The starting design is a 93-residue minibinder that sits against a nuclear transport factor 2 family protein from Streptomyces, possibly a single domain of it. Nothing here has been tested at the bench: the structures and the outcomes all come from computation.

The target sequence: MSSVDETSAGRLAAAWIDALNRRDLDAALELYAHDAVITSDGIGRLVPGSGGVLRGREALRDYWKAALEQFPDTRFTCTSVYAGHEAVLIHYHNEKGLEIGEFLALRDGLVIQAHGTRRVKPEPLPSRTSQGSETENAGRDRPLRIHR

The starting binder: MEEEIIEISEEEIEGLSYEEALDLLMESGIIEGEPGDDEEFIEALERVQKGSPKKFFFSTDLIRVYLRQMPPSEREEAKRAILLEVIRELRER

Backbone model:
Amino acid sequence: MSSVDETSAGRLAAAWIDALNRRDLDAALELYAHDAVITSDGIGRLVPGSGGVLRGREALRDYWKAALEQFPDTRFTCTSVYAGHEAVLIHYHNEKGLEIGEFLALRDGLVIQAHGTRRVKPEPLPSRTSQGSETENAGRDRPLRIHR
Amino acid sequence: MEEEIIEISEEEIEGLSYEEALDLLMESGIIEGEPGDDEEFIEALERVQKGSPKKFFFSTDLIRVYLRQMPPSEREEAKRAILLEVIRELRER
């Protein structure tokens, strides 16, 4: 089974979002292989020195517990789901509008790798109408704002 | 020291040794004294978190787990990375 069908991708995304919104960490962890590898900016900030990487279900449980306790208003809303070869990408936003792409690599229906990414603005394309907007961003957005 | 603004570039932060980062935080009043071992380092971070009106992003519970699991030879670099992140958060405030 190489390509994840639409129903399976949709169910995985719904289960992932719903479990975390309910703080049901057991339900969330059941989606993962025991030896899964997880990365994100949030991991790197919550556990500086980790290099932004967690290994295994127990590390992930500890991370989610600490993150949700530290940021109790956290709530995720799924906006879209992408399915591919043994992979699912969940696009969602949190309660503050931070947009995240959660990439999930699968093996035997379980997540073996997960990579949380944040939405950033692409480099402007060369265009005669888009010039001169650089100063608009200079004082407002810090380069490394990360998911809380 | 709650409203201290640290003006330091990302390149300058990345260049700090563990000792330099620690000295900066002690001079800023964020860390009270030089920790003598890994447990004192974790306790110092706990005091930083408890003494700050705005919570730092890091988790001392998780740092403890991670630091204890890594080989001793890697711990100073991990501790350096932790102090650099504290400095980055202070710069953001």

The binder meets the target with a loop, Lys55 to Ser59, and with helices 4 and 5. The loop runs past the target's Arg45, Leu46, Gln70 and Phe71. From helix 4, Leu62 nestles among the target's Leu46, Val47, Asp62, Tyr63 and Ala66. The binder's Phe58, Ile63 and Ile82 gather around the target's Pro48, while Glu85, Glu89 and Glu92 on helix 5 form salt bridges with the target's Arg45.

What does F58I do in the binder's loop? It ranks worse than the start. Phe58 lies against the target's Pro48, and with isoleucine the binder can no longer be placed reliably. Aromatic faces stack well on proline rings, which a branched side chain may be unable to imitate.

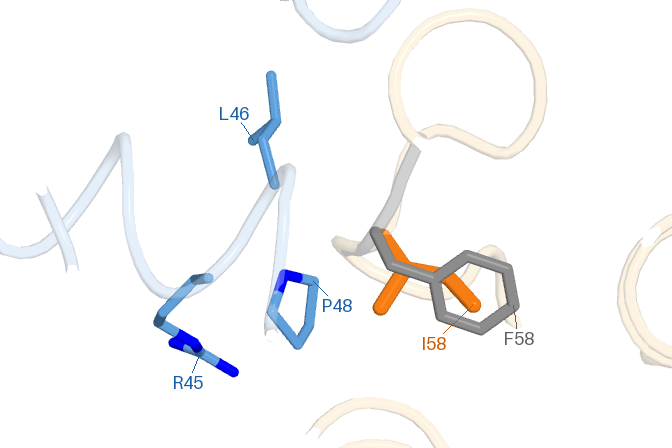
F58I beside the target's Arg45, Leu46 and Pro48, with the old side chain gray, the new one orange and target residues blue. Throughout, dashed lines are the polar contacts of just the one model drawn; a bond that most other predictions lack is treated as absent in the text.

How do F57K, Y66G and E89F fare together? The variant is predicted to bind worse, and its position is uncertain. It gives up the rings that rest against the target's Arg45, Leu46 and Phe71 (Phe57) and Val47 and Ser50 (Tyr66), plus the acid of Glu89. Any of these losses could matter.

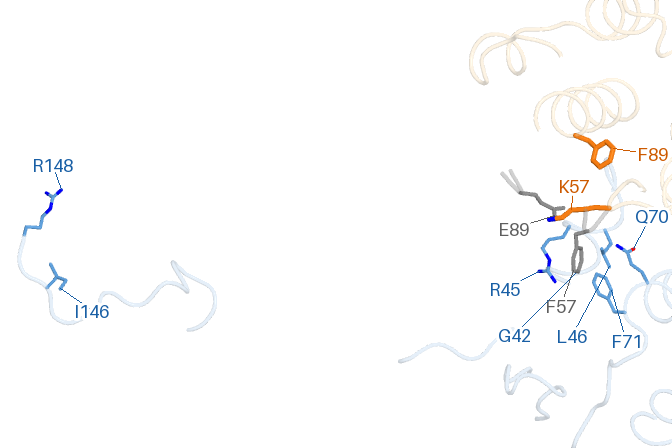
F57K and E89F with the target's Arg45, Leu46, Gln70 and Phe71.

What about A78N, in helix 5? The ranking hardly moves, so the start remains the running best. Asparagine makes fuller contact with the target's Gly49 than alanine does, but the binder's Phe57 loses its backbone hydrogen bond to Gln70. The two effects may cancel.

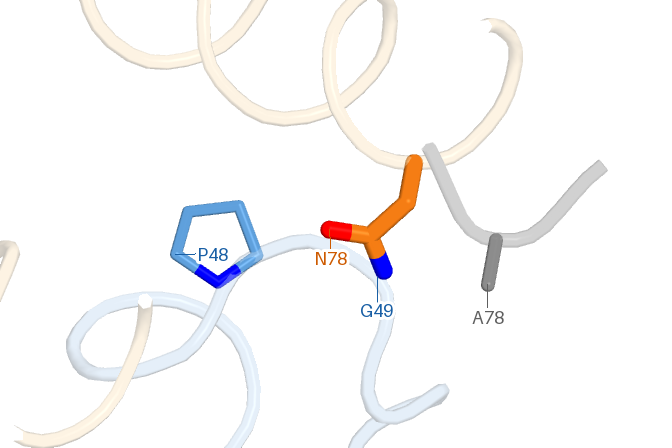
A78N next to the target's Pro48 and Gly49.

What comes of K55N, F57H and I82F? This combination ranks far worse and has no dependable pose. The original residues meet the target at Gln70, around Leu46 and at Pro48, respectively. A more polar ring at 57 or crowding at 82 might be responsible, but the trial cannot separate them.

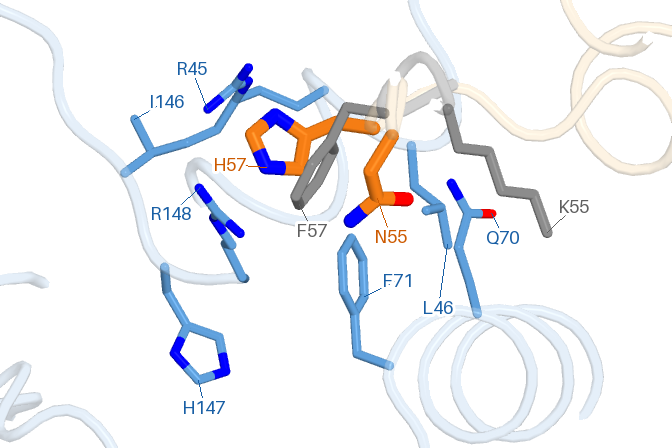
F57H and K55N, laid onto the earlier pose, near the target's Arg45, Leu46, Gln70 and Phe71.

And S59M, I63M, A81R and E92M? The set is inferior by the score, with no clear binding arrangement. Long side chains arrive where Ser59 pairs backbones with the target's Leu46 and where Ile63 and Ala81 border Pro48, while Glu92's salt bridge goes. There may be too little room, though no single replacement can be blamed.

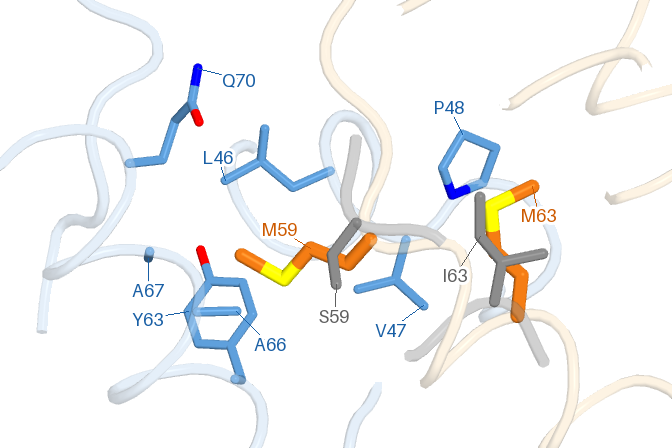
S59M and I63M among the target's Leu46, Val47, Pro48 and Gln70.

Does E92D, late in helix 5, make a difference? Predicted binding is essentially unchanged, and the replacement is not kept. The shorter aspartate no longer holds the target's Arg45, which suggests that this salt bridge is dispensable while Glu85 and Glu89 remain.

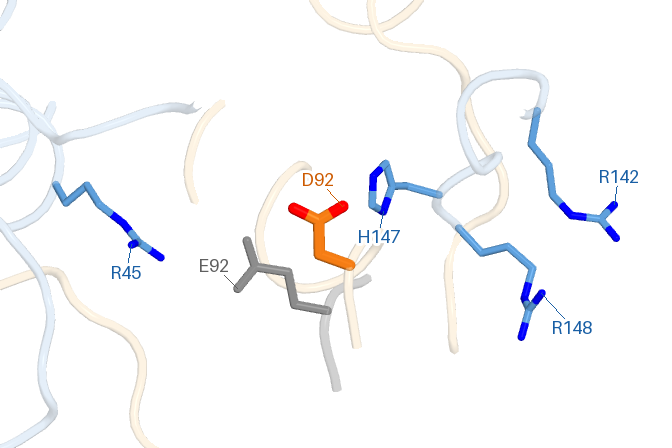
E92D and the target's Arg45, Arg142 and Arg148.

What happens with L62F, I63V and I82V? They are predicted to destabilize the complex, and the pose becomes doubtful. All stay hydrophobic, but Leu62 grows within its niche while both isoleucines shrink beside the target's Pro48. Shape probably matters here as well as greasiness.

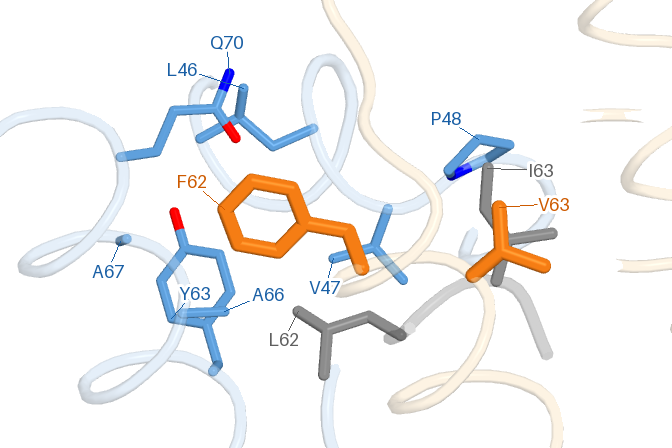
L62F and I63V facing the target's Leu46, Val47, Pro48 and Tyr63.

How does S59N play out in the loop? It is predicted to bind better and becomes the running best. Asparagine keeps serine's backbone hydrogen bond and contact with the target's Leu46, and adds a hydrogen bond to Gln70. The amide's longer reach plausibly explains the gain, even though the binder's Lys55 and Phe56 let go of Gln70.

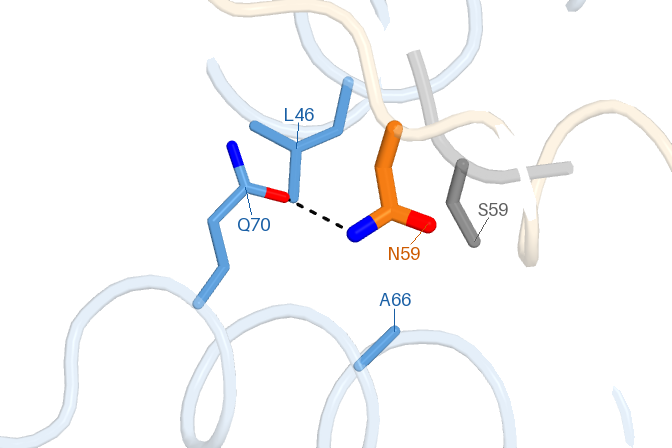
S59N with the target's Leu46, Ala66 and Gln70.

What follows from Q69R, A81R and E85D? The variant ranks level with the running best and is set aside. Where Gln69 has no lasting contact, arginine reaches the target's Glu58 backbone and Ala59 and forms a salt bridge with Asp62. Arg81 only grazes Gly49, and Asp85 trades the Arg45 salt bridge for a hydrogen bond to Gly49's backbone.

The binder also shifts, bringing its Phe58 against the target's Arg45 backbone and Leu46 and breaking Glu92's salt bridge. Gains and losses seem to balance.

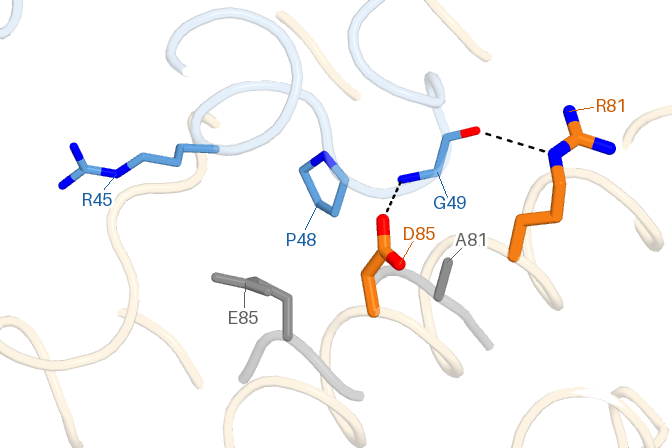
E85D and A81R near the target's Arg45, Pro48 and Gly49.

What if S28N, T60P, Y66L and Q69R go in together? They are predicted to stabilize the complex, and all carry forward. Arg69 again pairs with the target's Asp62, and Leu66 covers Val47, Gly49 and Ser50 as the tyrosine did. Asn28, in helix 2, newly touches the target's Ile146, while position 60 stays out of contact. The salt bridge is an appealing explanation, but it is not tested alone.

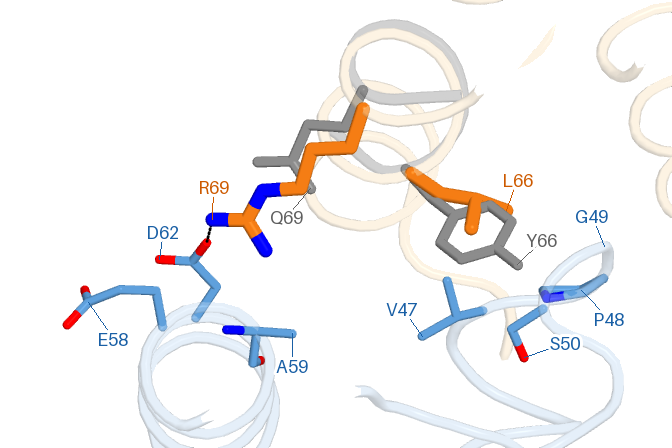
Y66L and Q69R with the target's Val47, Gly49, Ser50 and Asp62.

Where do E10D, E12Q and L66N lead? The result is superior by the score and takes over as the running best. In helix 1, Asp10 just brushes the target's Asp141 and Gln12 has no lasting partner. Asn66 stays against Val47 and Ser50 but leaves Gly49, and the binder's Asn59 loses its packing against Leu46. These contacts do not explain the gain, though they suggest that position 66 need not be hydrophobic.

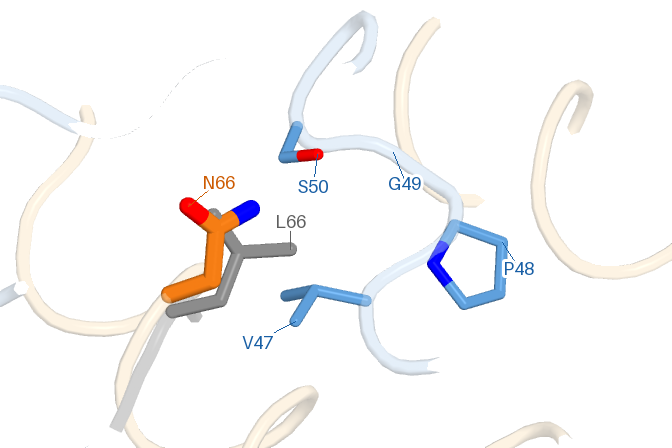
L66N alongside the target's Val47, Pro48, Gly49 and Ser50.

What is the effect of E3L, F58L and N59S? Predicted binding is far worse, and no pose can be trusted. The binder gives up Glu3, which touches the target's Arg145, the ring over Pro48, and the amide that bonds to Gln70. The separate trials at 58 and 59 make both plausible contributors.

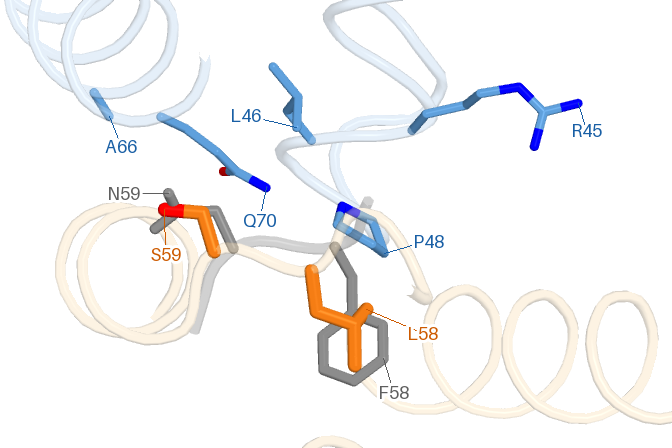
F58L and N59S near the target's Leu46, Pro48 and Gln70.

How does F57L do by itself? It ranks about the same and is not adopted. Leucine keeps the backbone hydrogen bond to the target's Gln70 but loses the ring's contacts with Arg45, Leu46 and Phe71. The binder's Glu85 and Glu92 also part from Arg45. Why so much can go at so little cost is unclear.

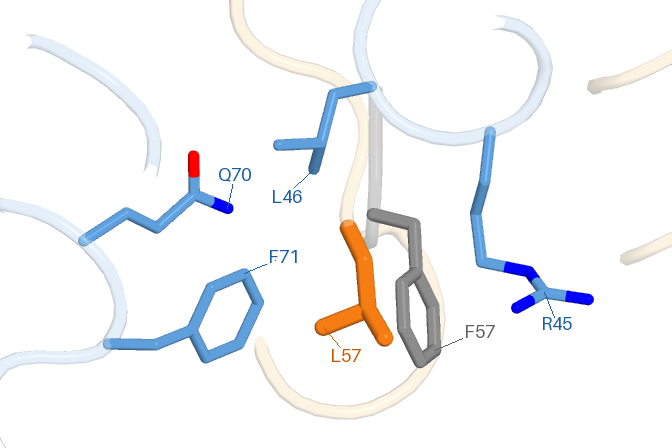
F57L with the target's Arg45, Leu46, Gln70 and Phe71.

What does Q49K bring to helix 3? It ranks better and joins the running best. The glutamine has no persistent contact, and the lysine only skims the target's Gln70. That is too little to account for the gain, although trimming the binder's net negative charge might help.

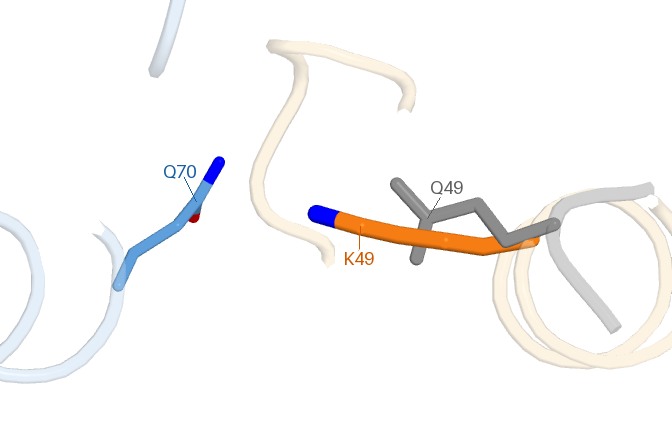
Q49K and the target's Gln70.

How do F57L, I63V, E85R and E89N combine? The variant is predicted to bind worse. Leu57 again keeps just its backbone bond, and Val63 still touches the target's Pro48. Arg85 also meets Pro48 and bonds to the backbone of Gly44, while the binder's Ile82 gains Gly49. But Asn89 has no partner and Glu92 disengages, leaving the target's Arg45 without any salt bridge, a likely cause of the decline.

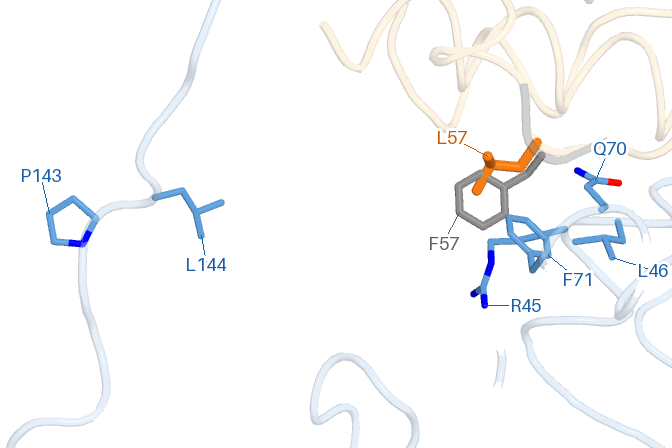
F57L beside the target's Arg45, Leu46, Gln70 and Phe71.

And R69E, A81L and E92K? Together they are predicted to destabilize the complex. Glu69 loses arginine's hold on the target's Ala59 and Asp62. Lys92 puts a positive charge near the target's Arg45, and Glu85's salt bridge disappears too. Leu81, like alanine, only skirts Pro48 and Gly49, so the charge reversals are the likelier causes.

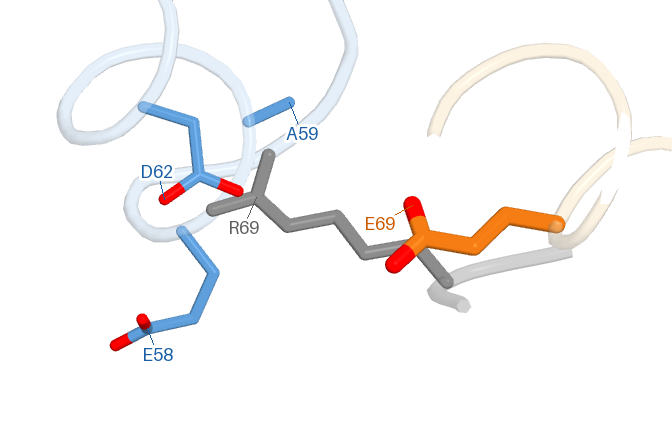
R69E opposite the target's Glu58, Ala59 and Asp62.

What does E85D do on its own? It is inferior by the score. Aspartate still touches the target's Pro48 but loses the salt bridge to Arg45, presumably for lack of reach. Elsewhere, the binder's Asn59 regains packing with Leu46 and its Ala78 leaves Gly49. Since the bridge vanishes without penalty in the F57L trial, its loss may not be the whole story.

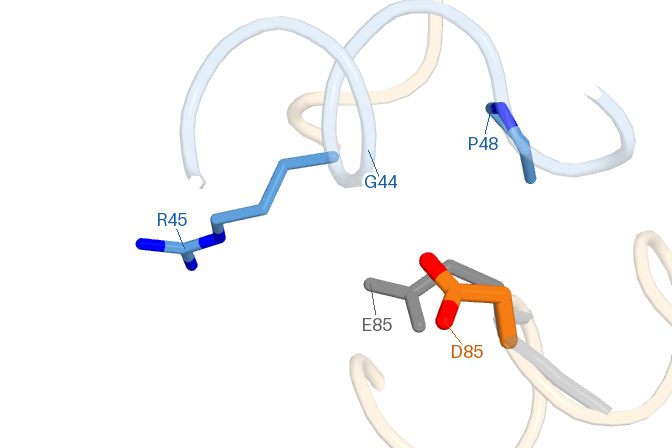
E85D near the target's Gly44, Arg45 and Pro48, with the old binder laid onto the new pose.

How does L62Q fare in helix 4? It ranks far worse, and the binder's placement becomes unreliable. Leucine fills the largely nonpolar niche formed by the target's Leu46, Val47, Asp62, Tyr63 and Ala66. Glutamine is similar in size, but burying its amide there probably sacrifices hydrogen bonds to water with little in return.

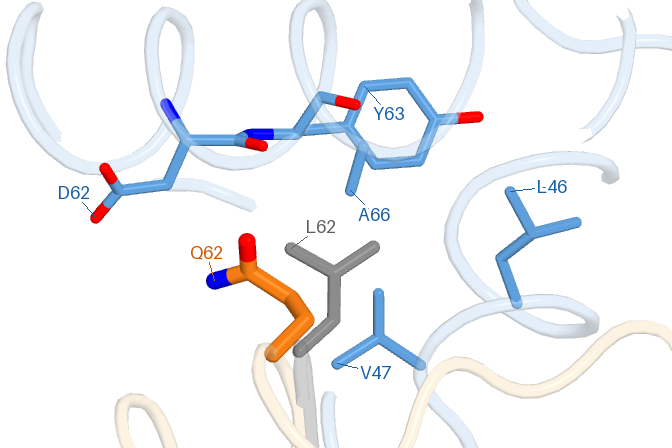
L62Q, laid onto the earlier pose, among the target's Leu46, Val47, Asp62, Tyr63 and Ala66.

The best design overall is the one reached with Q49K. It carries E10D, E12Q, S28N, Q49K, S59N, T60P, Y66N and Q69R, ranks far better than the start, and has a confidently predicted interface.

Its sequence: MEEEIIEISDEQIEGLSYEEALDLLMENGIIEGEPGDDEEFIEALERVKKGSPKKFFFNPDLIRVNLRRMPPSEREEAKRAILLEVIRELRER

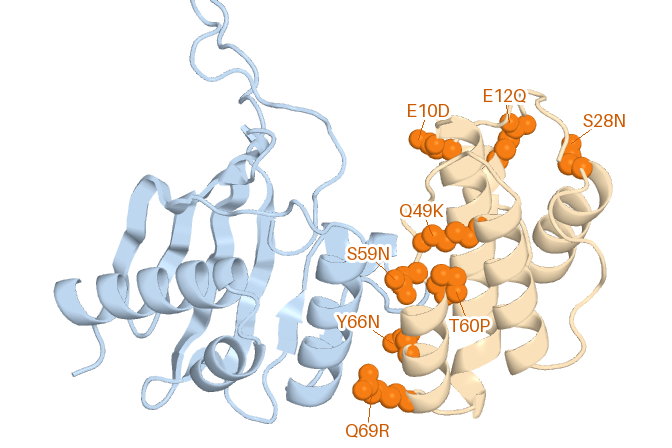
The final complex, with the target pale blue, the binder pale orange and side chains that differ from the start as orange spheres.

The predictions favor a binder that wraps the target's Leu46 to Pro48 stretch in well-fitted hydrophobic side chains. That means leucine at binder position 62 and phenylalanine at 58, with Ile63 and Ile82 completing the surroundings of Pro48, although those two are never varied alone. Asparagine at 59 pairs backbones with Leu46 and also reaches the target's Gln70.

Around this core, the predictions favor complementary charges: glutamates at binder positions 85 and 89 toward the target's Arg45 and, on evidence from combined replacements, arginine at 69 toward its Asp62. Lysine at 49 is preferred for reasons that remain unclear. There is more freedom at 57, which tolerates leucine, at 66, which accepts leucine or asparagine, and at 92, which can be aspartate. What they argue against is a polar side chain at 62, losing the ring at 58, shortening Glu85, stripping Arg45 of all its acidic partners, and setting like charges opposite the target's Arg45 or Asp62.